# Mutating a nanobody against a fungal cytochrome b5-like protein

The target was a cytochrome b5-like heme/steroid binding domain-containing protein from Fungi incertae sedis.

Target sequence: MGEYTAAEVAKHNKEDDCWVIVNGQVLDVTSFLPDHPGGKKAILLFAGKDATEEFNMLHKPDVVEKYAPESIIGTLKN

Starting nanobody, numbered sequentially along the chain: QVQLVESGGGLVQPGRSLRLSCAASGYTISHHIMAWYRQAPGKQRELVASINSVGYARYADSVKGRFTISRDNGKNTVYLQMNSLKPEDTAVYYCNVRYYDYWGQGTQVTVSS

Computed backbone of the complex, before any changes:
């Protein structure tokens, strides 16, 4: 499991290379985008960014592990 | 045109090893989760292993400790190293871009004494 800074995550901000931060985890959601029930645009608004607040308003805590565990690539570091 | 071409299958005795390859063309796999599935006759296709864009792998319980998925993004290729093969591993093995409908034609693995 890797550790990434917010600046490193920010470089991955495109539909074909899309990372997000959720609850201190770094997710590469590039493969998951077409399978997201809320559509790809909802995730792409946060490409390269921290989406924790918006994620938690809409999802139960276990959604990443249940539906997209392969998207987890590491944790956020300072 | 996206193509996934599996190779490396064959007939082997129990306890032996095989290495499968999946070469992708028409699609760059480097940012994608890649997967191996298998399907035995009369059974549903099952996920065997997946590997994410940074190389972290997940495995079905039935193959943990025996199979290793890996990737070489420079060759646009994914591998499945299968050690300690058992008759229960007999199946057609398919390469897939996870969450996409891109599949290879499969390669047969038969484990028989």
């Amino acid at each position: 499991m890797g550790e990434y800074t917010a600046a490193e995550v920010a470089k991955h901000n495109k539909e074909d290379d899309c990372w997000v931060i959720v609850n201190g985890q770094v997710l590469d959601v590039t493969s998951f985008l077409p399978d997201h029930p809320g559509g790809k645009k909802a995730i792409l608004l946060f490409a390269g960014k921290d989406a924790t607040e918006e994620f938690n308003m809409l999802h139960k805590p276990d959604v990443v592990e249940k539906y997209a565990p392969e998207s987890i690539i590491g944790t956020l570091k300072n | 045109q996206v193509q996934l071409v599996e190779s490396g299958g064959g007939l082997v005795q129990p306890g032996r090893s095989l290495r499968l390859s999946c070469a992708a063309s028409g699609y760059t796999i480097s940012h994608h989760i890649m997967a191996w599935y298998r399907q035995a006759p009369g059974k549903q296709r099952e996920l065997v292993a997946s590997i994410n864009s940074v190389g972290y792998a997940r495995y079905a319980d039935s193959v943990k400790g025996r199979f290793t998925i890996s990737r070489d993004n420079g060759k646009n290729t994914v591998y499945l190293q299968m050690n300690s093969l058992k008759p229960e591993d007999t199946a057609v093995y398919y390469c897939n871009v996870r969450y996409y409908d891109y599949w290879g034609q499969g390669t047969q693995v038969t484990v028989s004494s």

All structures and effects on binding were predicted by computer, and none was measured.

## 1. Tyr56 in CDR2

Mutating the binder's tyrosine 56 to asparagine was predicted to be tolerated. Tyrosine had hydrogen-bonded to the target backbone at Met1 and Gly2 and rested against Met1 and Ile73, whereas asparagine only grazed this patch. The tyrosine's contacts therefore seemed dispensable, but with nothing gained, the parent sequence (the best design so far) was retained.

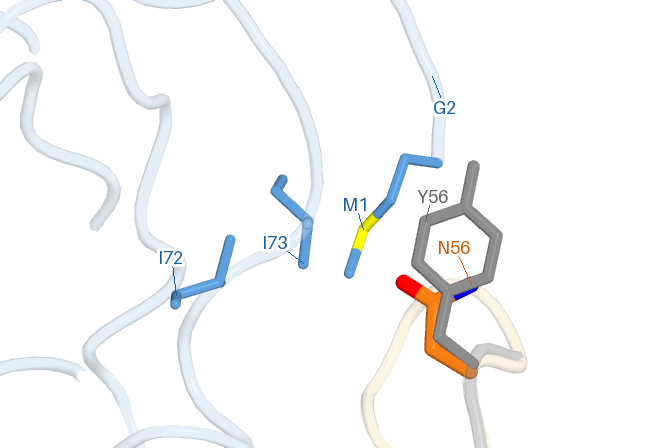
Binder tyrosine 56 (gray) to asparagine (orange), with target Met1, Gly2, Ile72 and Ile73 in blue. In every panel, a dashed line is a polar contact in that particular model; the text goes by what most predictions agree on, which may be fewer bonds.

## 2. His32 in CDR1 and Tyr99 in CDR3

Histidine 32 to leucine, combined with tyrosine 99 to phenylalanine, was computed to be unfavorable. The mutations removed groups that had hydrogen-bonded to target Ser31 and Glu70, respectively. The variant could not be placed reliably on the target, and neither mutation could be blamed individually.

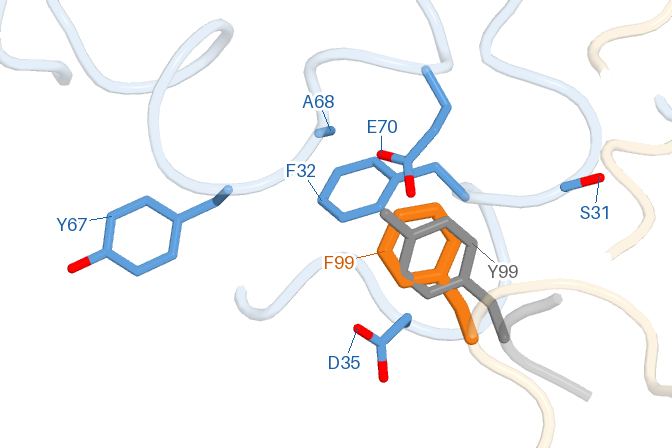
Tyrosine 99 to phenylalanine, near target Ser31, Phe32, Asp35 and Glu70.

## 3. Tyr99 in CDR3

Changing tyrosine 99 to arginine was predicted to be harmful. The ring had lain against target Ser31, Phe32 and Asp35 while bonding to Glu70. No dependable binding geometry emerged, but a flexible, charged chain plausibly filled this site less well than an aromatic ring.

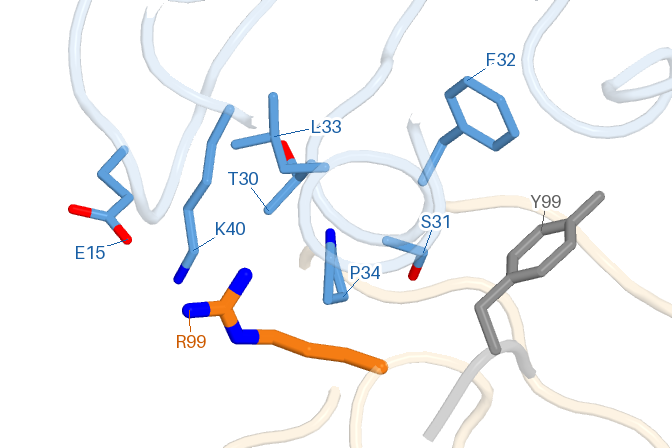
Tyrosine 99 to arginine, overlaid on the parent's pose near target Ser31, Phe32 and Pro34.

## 4. Asn52 in CDR2

Asparagine 52 to tryptophan was predicted to be severely damaging. The small amide had hydrogen-bonded to the target backbone at Glu70 and Ile72. A bulky indole probably could neither fit there nor reproduce those bonds, although the variant's placement was uncertain.

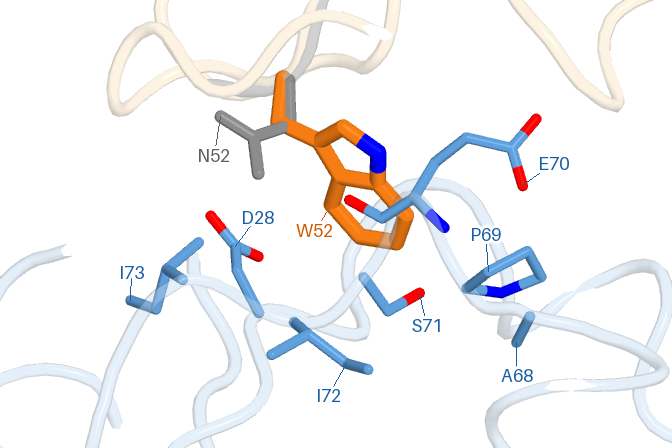
Asparagine 52 to tryptophan, overlaid on the parent's pose near target Glu70, Ser71 and Ile72.

## 5. Ile33 in CDR1 and Tyr56 in CDR2

This round paired isoleucine 33 to glutamine with tyrosine 56 to phenylalanine and was computed to be strongly unfavorable. Binder Ile33 had nestled against target Ser31 and Glu70, with a backbone hydrogen bond to Ser31. Because position 56 had already tolerated change, suspicion fell on the polar glutamine, but it was not tested alone and no reliable complex was obtained.

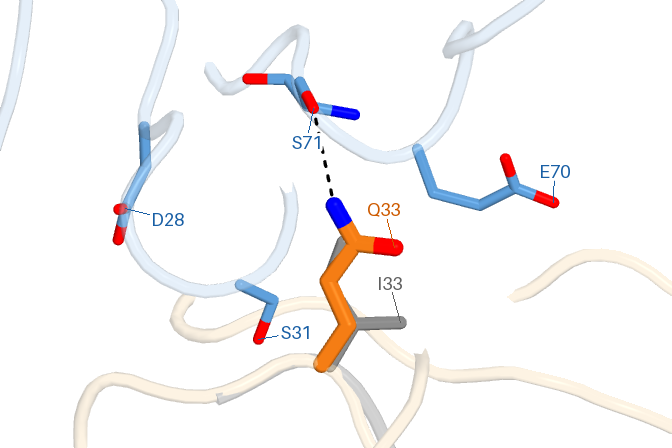
Isoleucine 33 to glutamine, with target Asp28, Ser31, Glu70 and Ser71.

## 6. His32 in CDR1

Histidine 32 to lysine was predicted to be very harmful. Histidine had hydrogen-bonded to target Ser31, and the variant had no trustworthy pose to compare. Lysine's length or positive charge may have suited the site poorly.

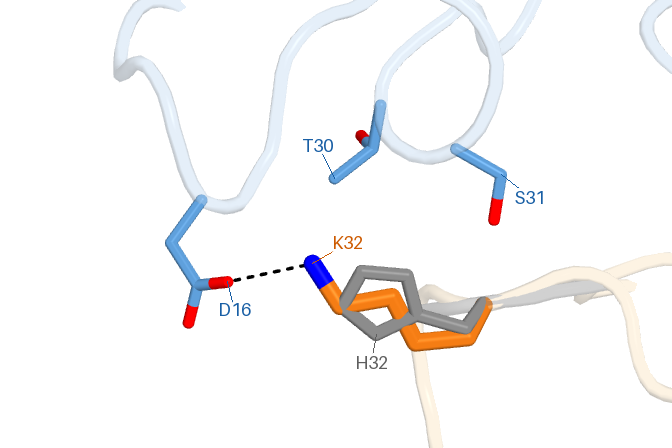
Histidine 32 to lysine, beside target Asp16, Thr30 and Ser31.

## 7. Tyr56 in CDR2

Mutating tyrosine 56 to threonine was predicted to be harmless. Threonine kept no persistent contact with the target, again suggesting that tyrosine's hydrogen bonds to the target's N-terminus contributed little. The starting nanobody remained the parent sequence.

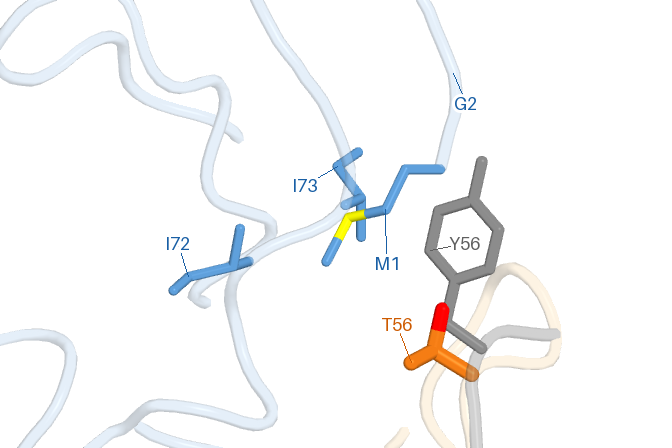
Tyrosine 56 to threonine, with target Met1, Gly2, Ile72 and Ile73.

## 8. Tyr100 in CDR3

Tyrosine 100 to glutamine was predicted to be advantageous, and it entered the parent sequence. Tyrosine had leaned on target Ser31 and Pro34. Glutamine kept the Pro34 contact and hydrogen-bonded to the Ser31 backbone, which its slender amide could probably reach more easily.

Nearby shifts may also have contributed: binder His32 met target Thr30, and binder Tyr99 exchanged contact with target Asp35 for Ala68.

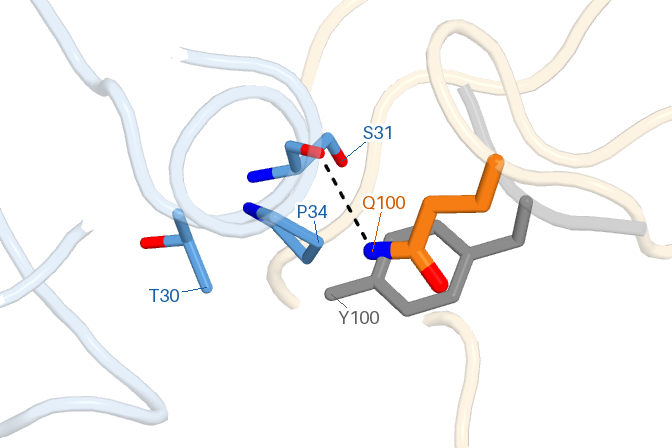
Tyrosine 100 to glutamine, beside target Thr30, Ser31 and Pro34.

## 9. Tyr99 in CDR3

Made alone in the new parent sequence, tyrosine 99 to phenylalanine was predicted to be tolerated. Hydrogen bonds to target Glu70 and the Tyr67 backbone disappeared, while the ring stayed against Ser31, Phe32 and Ala68. Together with round 3, this suggested that the ring mattered more than its hydroxyl. Tyrosine was retained.

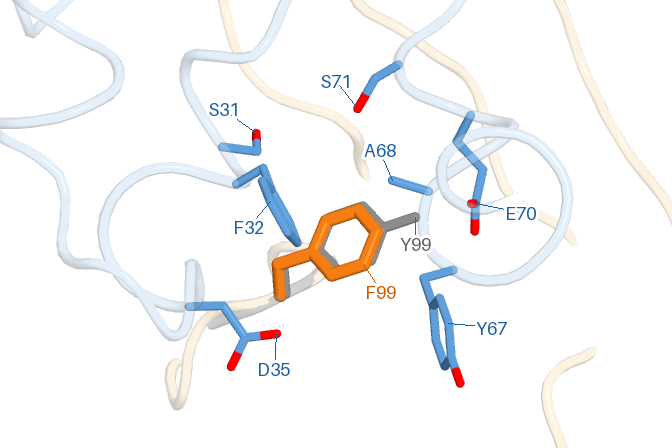
Tyrosine 99 to phenylalanine, among target Ser31, Phe32, Tyr67, Ala68 and Glu70.

## 10. Tyr56 in CDR2

Changing tyrosine 56 to isoleucine was computed to be favorable, and the mutation was carried forward. In the parent sequence, tyrosine by now touched only target Met1, whereas isoleucine engaged both Met1 and Ile73. A branched hydrocarbon apparently made use of a nonpolar patch that asparagine and threonine had left largely uncovered.

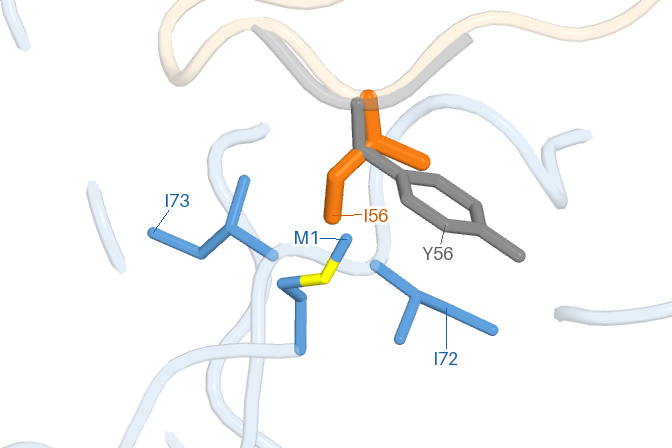
Tyrosine 56 to isoleucine, with target Met1, Ile72 and Ile73.

## 11. Arg58 in CDR2

Arginine 58 to methionine was predicted to be damaging. Methionine preserved the contact with target Pro69 and added Glu70, so packing did not explain the result. Removing a positive charge near that glutamate was one possible cause.

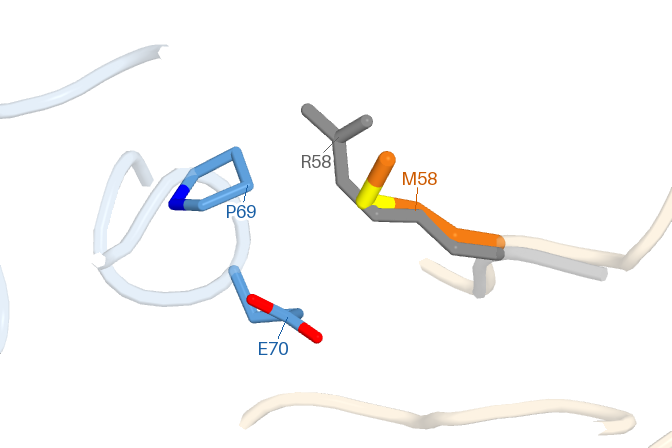
Arginine 58 to methionine, beside target Pro69 and Glu70.

## 12. His31 in CDR1 and Ile56 in CDR2

Together, histidine 31 to arginine and isoleucine 56 to tyrosine were computed to be unfavorable. Arginine replaced a hydrogen bond to target Asp17 with a salt bridge, but tyrosine gave up target Ile73, and binder His32 parted from target Thr30. Reversing round 10 could account for the decline, leaving arginine's own effect unresolved.

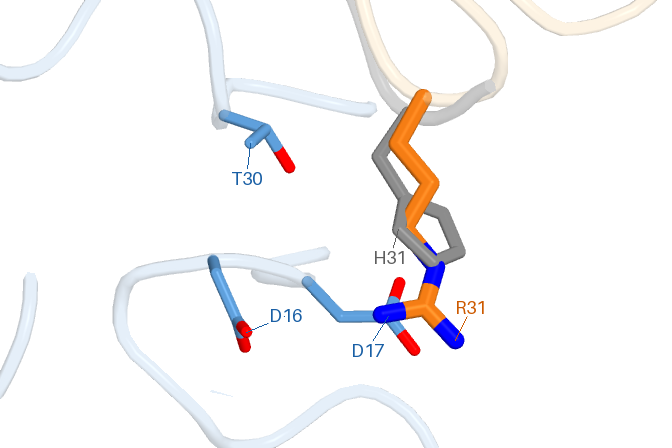
Histidine 31 to arginine, near target Asp16, Asp17 and Thr30.

## 13. Ser53 in CDR2

Serine 53 to glycine was predicted to be highly damaging. Serine had hydrogen-bonded to target Asp28, which glycine scarcely reached. Losing the pairing of hydroxyl and carboxylate was the likely cause, although glycine may also have loosened the loop.

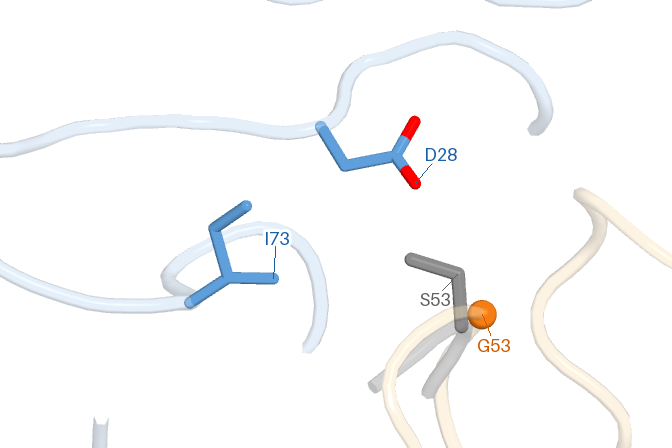
Serine 53 to glycine, with target Asp28 and Ile73.

## 14. Ile33 in CDR1 and Asn52 in CDR2

The combination of isoleucine 33 to histidine and asparagine 52 to glutamate was computed to be very unfavorable. Both original residues had contacted target Glu70, and no credible pose was found without them. Glutamate lacked asparagine's hydrogen-bond donor and may have repelled the acidic surface, while histidine may have disturbed packing. Their effects could not be separated.

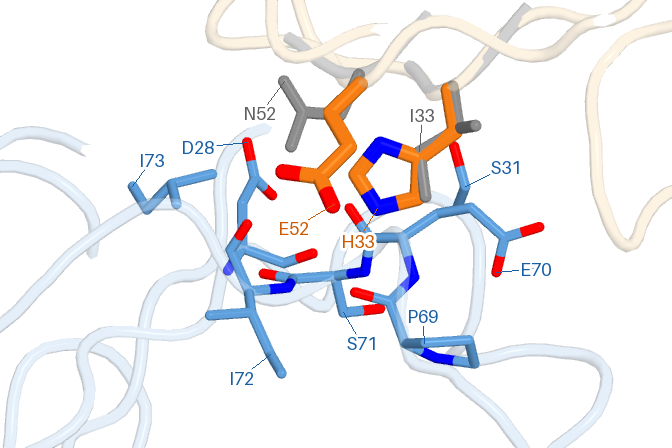
Isoleucine 33 to histidine and asparagine 52 to glutamate, overlaid on the parent's pose near target Asp28, Ser31, Glu70 and Ile72.

## 15. Ser50 in CDR2

Mutating serine 50 to lysine was predicted to be severely harmful. Serine had only brushed target Glu70, and lysine formed a salt bridge with it. However, binder Tyr99 lost its hold on target Tyr67 and Ala68 while regaining Asp35, and binder Gln100 lost its bond to target Ser31. The new charge pair apparently came at the expense of CDR3's fit.

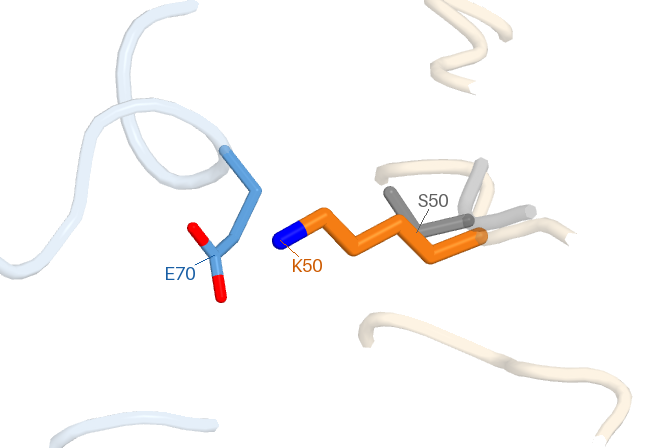
Serine 50 to lysine, beside target Glu70.

## 16. Tyr27 and His32 in CDR1

Tyrosine 27 to arginine, together with histidine 32 to leucine, was predicted to be helpful, and both joined the parent sequence. Tyrosine had made no lasting contact, and arginine only skimmed target Asp16 and Thr30. Leucine gave up histidine's hydrogen bond to target Ser31 and lightly touched Thr30 and Ser31.

These contacts did not explain the gain, although arginine's attraction to the acidic surface was conceivable. Neither mutation could be credited alone, and the same leucine had belonged to an unfavorable pair in round 2.

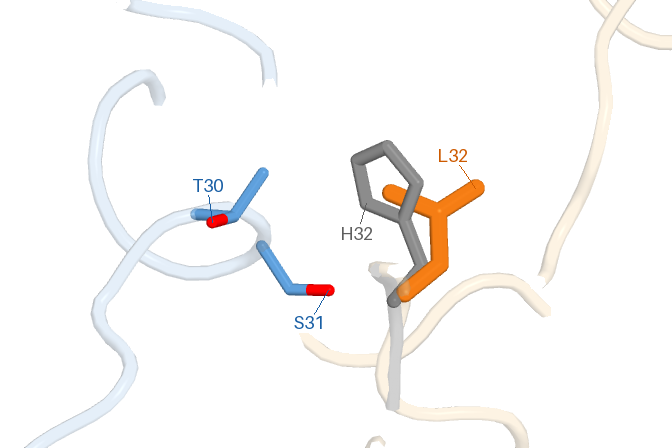
Histidine 32 to leucine, with target Thr30 and Ser31.

## 17. Leu32 in CDR1 and Arg58 in CDR2

Pairing leucine 32 to isoleucine with arginine 58 to serine was computed to be strongly unfavorable. Position 32 stayed in marginal contact, but serine abandoned arginine's packing against target Pro69 and Glu70. In light of round 11, losing arginine seemed the likelier cause.

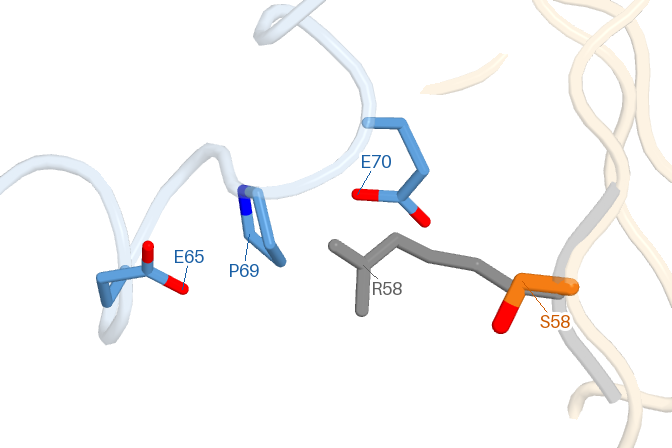
Arginine 58 to serine, near target Glu65, Pro69 and Glu70.

## 18. Arg98 in CDR3

Arginine 98 to proline was predicted to be harmful. The salt bridge to target Glu70 vanished, leaving only a glancing contact with Ser31, and binder Arg58 also lost touch with Glu70. Both the missing charge and proline's constrained backbone may have contributed.

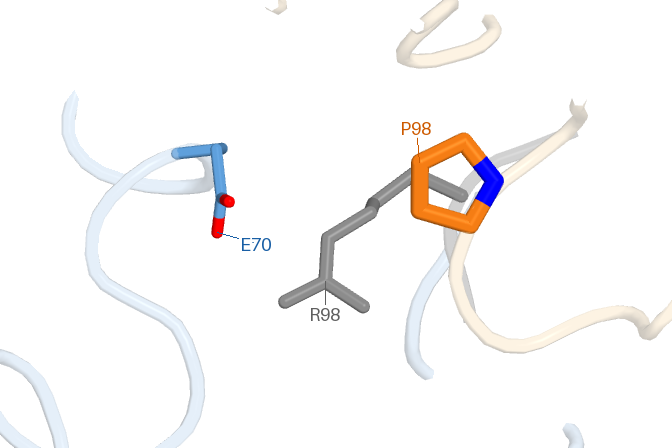
Arginine 98 to proline, beside target Glu70.

## The final design and the target's preferences

The best design came from round 16 and was computed to be far more favorable than the starting nanobody. It carried tyrosine 27 to arginine, histidine 32 to leucine, tyrosine 56 to isoleucine and tyrosine 100 to glutamine, and its interface was predicted with confidence.

Final sequence: QVQLVESGGGLVQPGRSLRLSCAASGRTISHLIMAWYRQAPGKQRELVASINSVGIARYADSVKGRFTISRDNGKNTVYLQMNSLKPEDTAVYYCNVRYQDYWGQGTQVTVSS

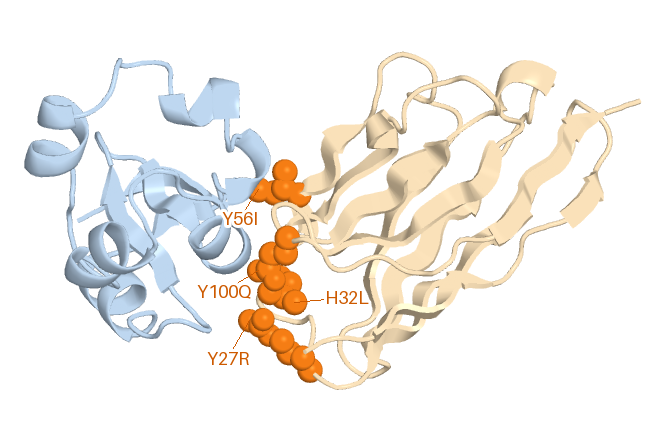
The final complex, with the target in pale blue, the binder in pale orange and the mutated side chains as orange spheres.

The predictions favored compact polar side chains in CDR2, with binder Asn52 bonding to the target backbone at Glu70 and Ile72, and binder Ser53 to target Asp28. Beside them, aliphatic Val54 and Ile56 covered target Ile73, with Ile56 also reaching Met1. Arginines at binder positions 58 and 98 were preferred around target Glu70.

Near target Ser31, the predictions favored an aromatic ring at binder position 99 and glutamine at 100. Binder Ile33 appeared worth preserving, and Arg27 with Leu32 worth adopting, although both conclusions rested on paired mutations.

The predictions argued against tryptophan's bulk at binder position 52, glycine at 53, removal of Arg58 or Arg98, and long cationic side chains at 32, 50 or 99. Even on this acidic surface, a new salt bridge was not predicted to help when established contacts were lost along with it.